# A nanobody against an actinomycete ubiquitin-like domain

The nanobody covered a surface made mostly of loop, with a short helix and part of a strand alongside. Several acidic side chains lined this patch, and two arginines sat at one side. The target was a ubiquitin-like domain-containing protein from Actinomycetes, possibly just one domain of it. All structures and outcomes here came from computational prediction, so real binding may differ.

Target sequence: MPGKSDDNFFDLAVKSTSGVFTDRFNRNNKAKKVFDAAVSYFGLGSAGAVTYYLRREADGRTLDLNEQLDDLGLVDGDVLLLQTSQAQDG

Starting nanobody: EVQLVESGGGLVQPGGSLRLSCAASGRTFSTLDMGWFRQAPGQEREFVALIRARRGRTDYSDSAKGRFTISRDNAKNTVYLQMNSLKPEDTGVYFCAARERGLVEYDYWGQGTQVTVSS

Folding the sequences together gives this model.
């Protein structure tokens, strides 16, 4: 069955110090949508001085939230980290 | 492990045009997002243009939109910046830069090429 909807969607996991959030995203979404969803899930939406970043689990590199998910080279089931500026694992 | 070398800078009159080139060597060019930045004396380096590895999608700074065009030739491992309608405020050192696609930080930088727009 070529061309089914899984080419447009994938599952991503976001880890934080509070646990793991998993959801399904459209490849055309910006990374900011994943970030905002994870922030909401973990209850981190308070107006504070803490800045969070979305990073690849494999190397800790910070993703540009303005990029579309299909530009990031992510694959179905990939794991991202929601971290502050100095954290390595959350 | 990626080397970037800019060329094509020079002195041009206001309203003129220049085409900058950036030759890349090292790891696979086709997987890198490529950008142009510029720096005037006493100023911070500023973003000019980006061309992405995936599907060649582009972004421009407000000052570059409508006047500058970034392009890439993966067969030649080269990125270009066509600069039209040049103004004195475009004067500066233009740097080619590369990042792994989608990352915030650019890991590789060229040495720059001087562009001077003056009568």
């Amino acid at each position: 069955m070529p061309g089914k909807s899984d080419d447009n969607f994938f599952d991503l996991a976001v880890k934080s110090t509070s646990g793991v959030f998993t959801d399904r995203f459209n490849r055309n979404n910006k990374a900011k949508k994943v970030f905002d969803a994870a922030v909401s899930y973990f209850g981190l939406g308070s107006a504070g001085a803490v800045t969070y970043y979305l990073r690849r689990e494999a190397d800790g590199r910070t993703l540009d939230l303005n990029e579309q998910l299909d530009d990031l080279g992510l694959v179905d089931g990939d794991v991202l980290l929601l971290q502050t500026s100095q954290a390595q694992d959350g | 492990e990626v080397q970037l070398v800019e060329s094509g800078g020079g002195l041009v009159q206001p309203g003129g045009s220049l085409r900058l080139s950036c030759a890349a060597s090292g790891r696979t060019f086709s997987t890198l997002d490529m950008g142009w930045f510029r720096q005037a004396p006493g100023q911070e380096r500023e973003f000019v243009a980006l061309i992405r590895a995936r599907r060649g999608r582009t972004d421009y700074s407000d000052s570059a939109k409508g006047r500058f065009t970034i392009s890439r030739d993966n067969a030649k491992n080269t990125v270009y910046l066509q600069m039209n309608s040049l103004k004195p405020e475009d004067t500066g050192v233009y740097f080619c830069a590369a990042r792994e696609r989608g990352l915030v930080e650019y890991d590789y930088w060229g040495q720059g090429t001087q562009v001077t727009v003056s009568s």

Numbering runs sequentially along each chain, with no antibody scheme applied. At the start, the binder's CDR2 arginines faced target E67, Q68, D70 and D71, while CDR3 ran along target R61, T62 and D64. Each mutant was made from, and compared with, the working design, meaning the best one up to that point.

## The CDR3 backbone pairing and the edge of CDR2

V104G was predicted to be highly detrimental to binding. In CDR3, V104 had formed a backbone hydrogen bond with target T62 and rested its side chain against T62 and D64. With glycine, no reliable complex emerged. Glycine can still make that hydrogen bond, so the likely costs were lost packing and a floppier backbone.

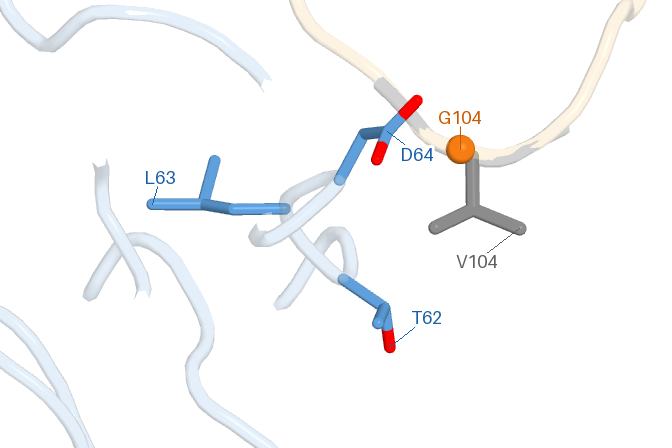
V104G beside target T62, L63 and D64, with the old side chain gray, the new one orange and target residues blue. The close-ups each come from a single predicted structure, whose polar contacts are dashed; the description keeps to bonds found in a majority of the models.

The L50H mutant performed far worse than the working design in the prediction. L50, in CDR2, had only grazed target E67, yet the histidine version could not be placed with confidence. So little contact hardly explains the drop, though a rigid polar ring may have fitted poorly here.

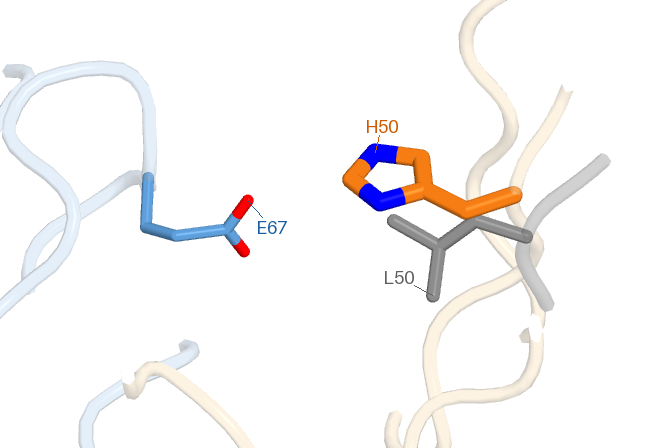
L50H near target E67.

L50K made the modelled interaction neither stronger nor weaker. Lysine turned the glancing contact with target E67 into a salt bridge, while binder R54 stopped packing against target D71. The new bridge may have added little because binder R52 and R99 already paired with E67 in the starting design. Leucine stayed.

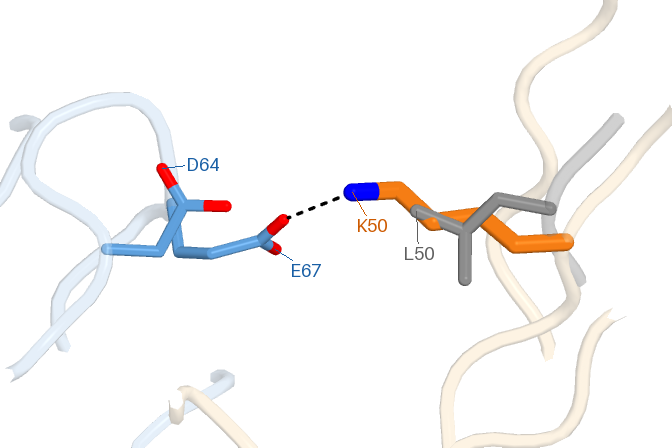
L50K with target D64 and E67.

## CDR3 side chains and position 50

R101L was predicted to benefit binding, and it became the working design. The CDR3 arginine had merely brushed target D71, L72 and G73, whereas leucine settled against L72. Binder R52 and R55 also gained packing against target D71 and D70, respectively. A nonpolar neighbor probably suited L72 better than a charge with no salt-bridge partner.

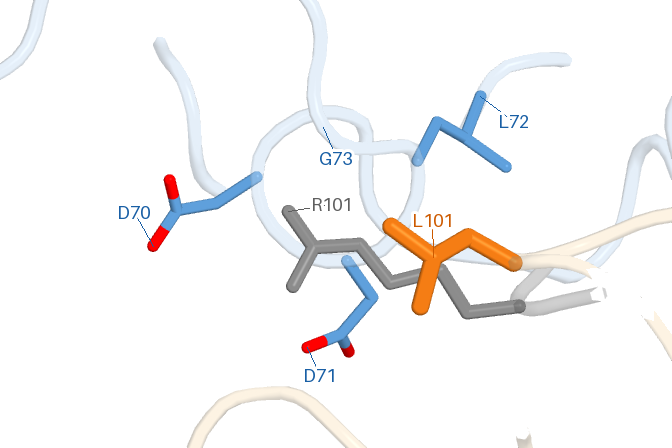
R101L among target D70, D71, L72 and G73.

The L103R mutant fared far worse than the working design in the model. L103, in CDR3, had lain against target R56 and R61, whose long carbon stems can accommodate a hydrophobic partner. Arginine gave no dependable binding pose, plausibly because it brought a bulky positive group up to two others.

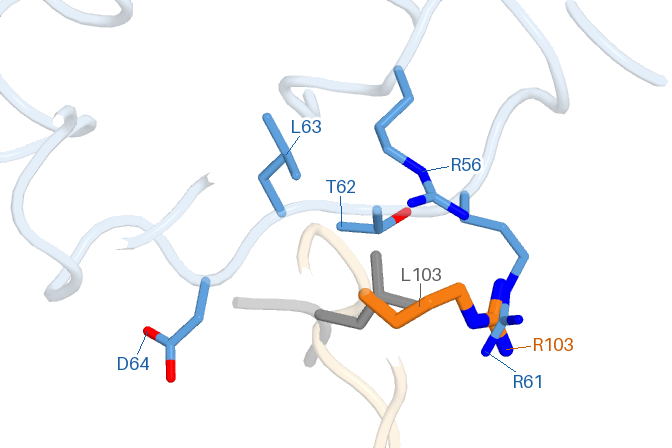
L103R overlaid on the earlier design's pose, with target R56, R61, T62, L63 and D64.

L50F made the predicted interaction much weaker. Phenylalanine skimmed target E67 just as leucine had, and binder D33 lost its like-charge proximity to E67, which should have been harmless. The contacts leave this result unexplained. Since both rings did badly here and lysine was tolerated, the position may need a flexible, non-aromatic side chain.

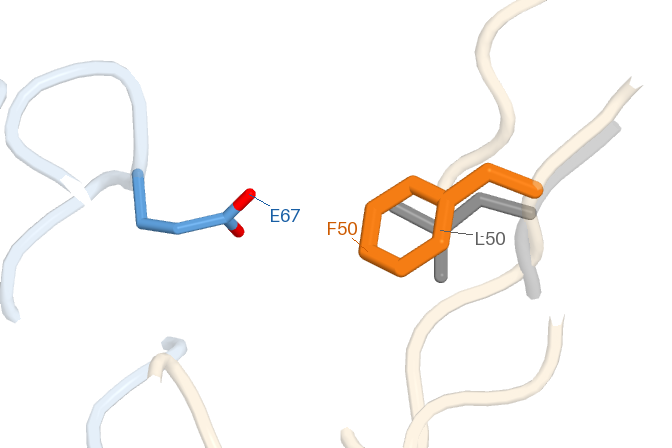
L50F near target E67.

## The CDR2 arginines

R55D was expected to be very damaging to binding. R55 had hydrogen-bonded to target Q68, leaned on D70 and formed salt bridges with both D70 and D71. The mutant had no convincing docked arrangement. Aspartate removed the positive charge and probably added repulsion from those two carboxylates.

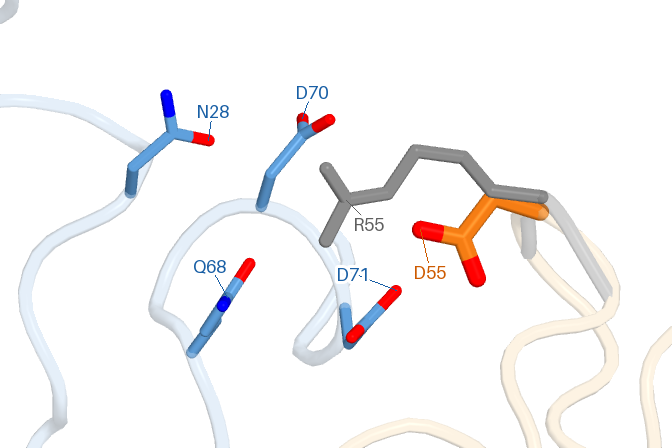
R55D superimposed on the earlier design's pose, with target N28, Q68, D70 and D71.

The R57T mutant was computed to perform far below the working design. R57 had stretched along target Q68 to form a salt bridge with D71. Threonine offers neither that reach nor that charge, which may be why the model could not settle on a complex.

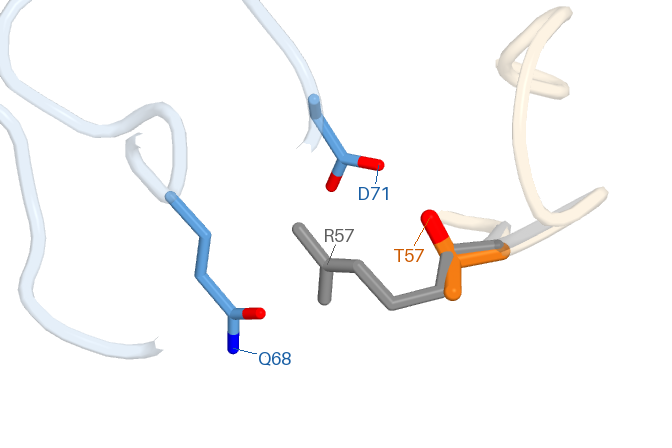
R57T placed on the earlier design's pose, with target Q68 and D71.

R57N also left the predicted interaction much weaker, again without a trustworthy pose. Asparagine can donate hydrogen bonds, but it is short and neutral. Polarity alone apparently could not replace the arginine's contacts with target Q68 and D71, although these two mutants did not separate length from charge.

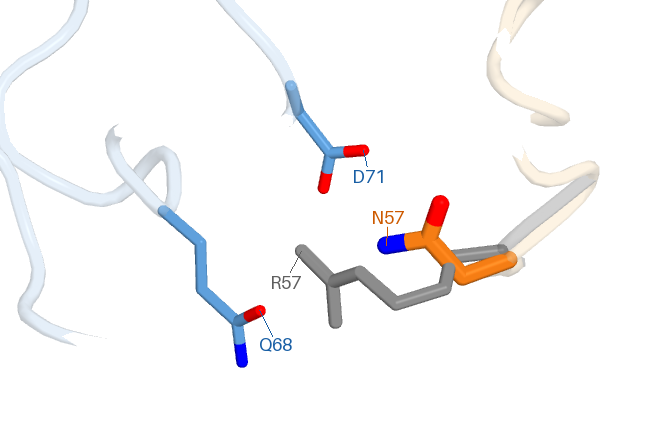
R57N overlaid on the earlier design's pose, with target Q68 and D71.

## The middle of CDR3

G102D was, by prediction, strongly detrimental to binding. G102 had paired its backbone with that of target D64, and the aspartate version found no well-defined position on the target. A side chain here may have crowded that close approach, and its negative charge would have been unwelcome near target E67.

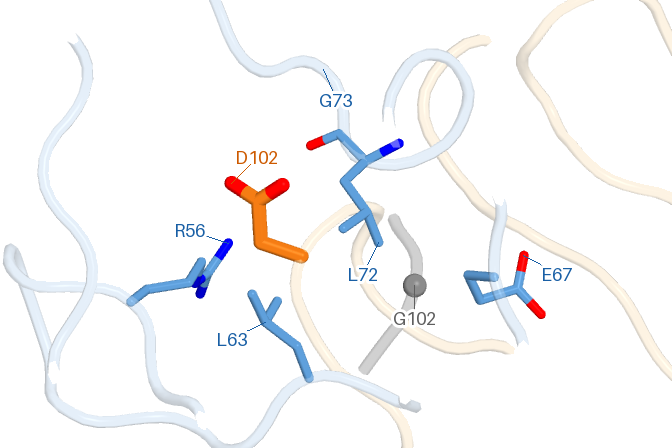
G102D set on the earlier design's pose, with target R56, L63, E67, L72 and G73.

The L101V mutant did worse than the working design in the prediction. Valine still met target L72, and binder R57 even gained packing against target D71, so the contacts alone did not account for the decline. Perhaps the shorter side chain covered L72 less fully. Leucine was retained.

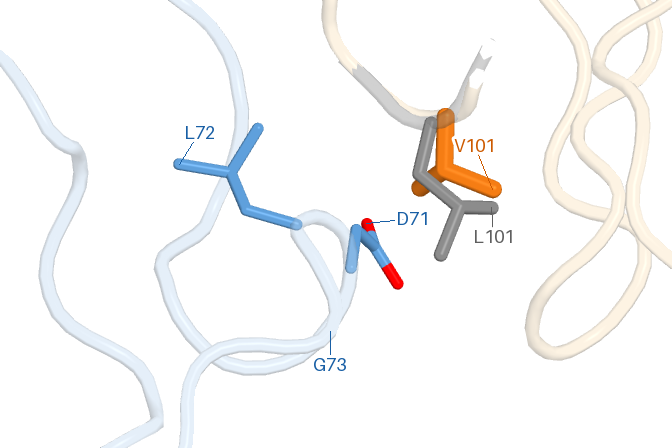
L101V with target D71, L72 and G73.

L103V strengthened the modelled interaction and joined R101L in the working design. Valine kept the packing against target R61 but gave up that with R56, which now hydrogen-bonded to the backbone of binder L101.

Binder E100 lost its salt bridge to R56, but two like-charge approaches also disappeared: binder E100 with target D59, and binder D33 with target E67. The smaller side chain may have let the loop sit more comfortably, though no single contact change could be credited.

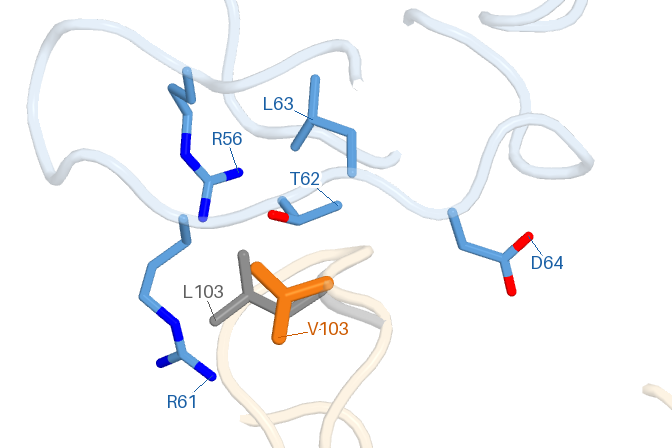
L103V with target R56, R61, T62, L63 and D64.

## The acidic helix and the R61 flank

R55L looked neutral for predicted binding and was not carried forward. Leucine replaced the arginine's salt bridges and hydrogen bond with only faint contact to target D70 and D71. Binder R54 lost its salt bridge to D70, and binder D33 again came near target E67.

However, binder R57 picked up a hydrogen bond to target Q68 and a salt bridge to D70. That neighbor seemingly took over part of the job, making the charge at position 55 dispensable in this setting.

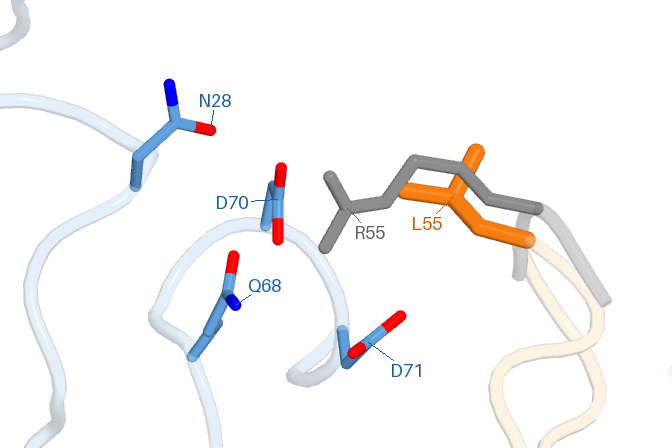
R55L with target N28, Q68, D70 and D71.

The V103G mutant performed far worse than the working design in the model, which gave no credible complex. Valine's packing against target R61 had no counterpart in glycine, and consecutive glycines at 102 and 103 probably loosened the loop. Shrinking this side chain helped only while some hydrophobic bulk remained.

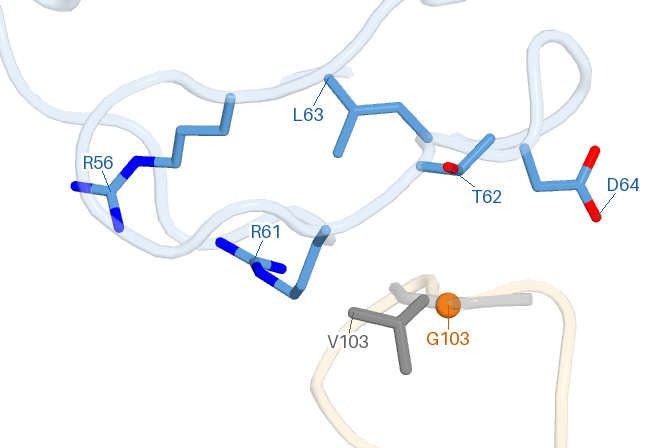
V103G with target R56, R61, T62, L63 and D64.

D107G made the computed interaction much weaker. D107, in CDR3, had formed a salt bridge with target R61, while glycine made no consistent contact. R61 instead met the binder's E100 and hydrogen-bonded to the backbone of L101, which lost its bond to target R56. The aspartate had probably held R61 in a useful position.

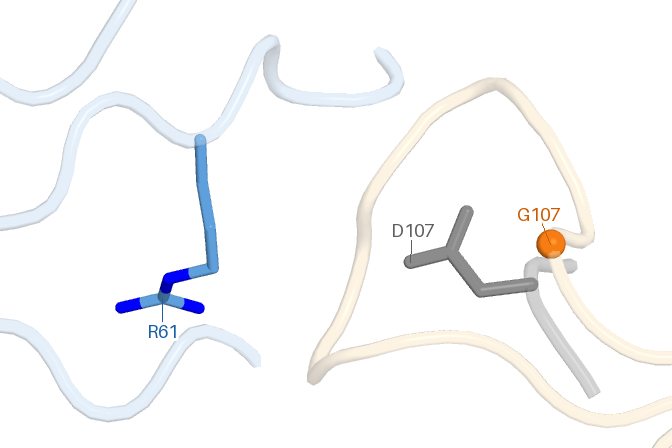
D107G near target R61.

R55V was predicted to be detrimental to binding, so arginine stayed. In place of the arginine's contacts with target Q68, D70 and D71, valine only grazed D70. Binder R54 lost its salt bridge and hydrogen bond to D70 and its packing against D71. Binder R57 gained a hydrogen bond to Q68, but not the D70 salt bridge seen with leucine. That thinner compensation may explain why valine fared worse.

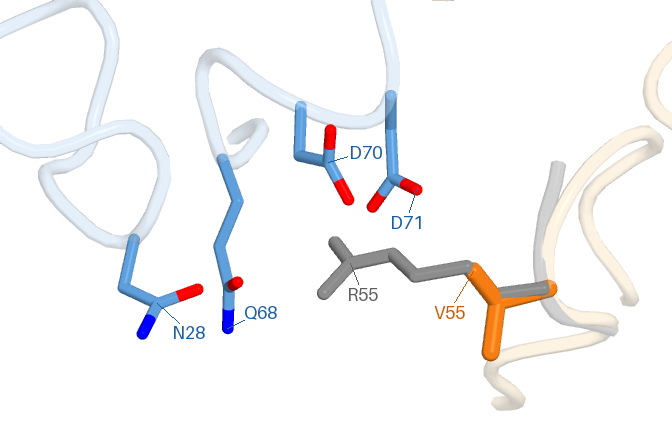
R55V with target N28, Q68, D70 and D71.

## What this target wants from a binder

The best design overall was R101L+L103V, predicted to bind far better than the starting nanobody, with a confidently modelled interface.

Final nanobody: EVQLVESGGGLVQPGGSLRLSCAASGRTFSTLDMGWFRQAPGQEREFVALIRARRGRTDYSDSAKGRFTISRDNAKNTVYLQMNSLKPEDTGVYFCAARELGVVEYDYWGQGTQVTVSS

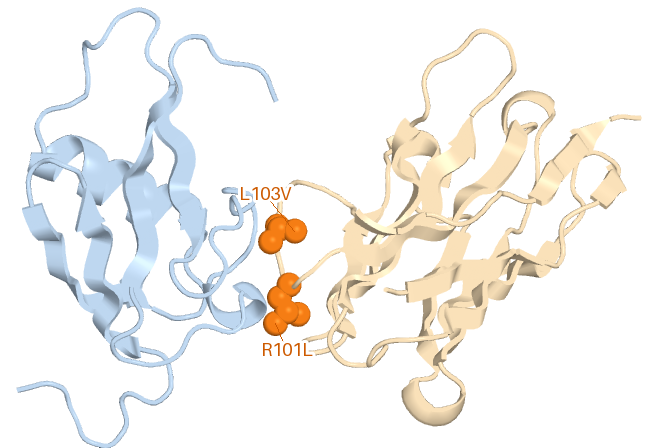
The whole final complex, with the target pale blue, the binder pale orange and the side chains changed from the start as orange spheres.

The predictions favored long, positive side chains facing the target's acidic residues. Binder R52, R54, R55 and R57 covered E67, D70 and D71, while R99 bridged D64 and E67. Of these, only R55 and R57 were varied: R57 tolerated neither short polar replacement, and position 55 accepted leucine but not valine or aspartate. On the opposite flank, target R61 called for an acidic partner, supplied by binder D107.

In CDR3, the model preferred well-sized hydrophobic side chains: leucine at 101 against target L72, valine at 103 against R61, and valine at 104 against T62 and D64. It also favored keeping G102, which together with V104 paired backbone to backbone with the target loop.

The predictions argued against placing a charge beside like charges on the target, putting glycine at 103, 104 or 107, and introducing a ring at 50. An extra salt bridge to the already well-served E67 brought no expected gain.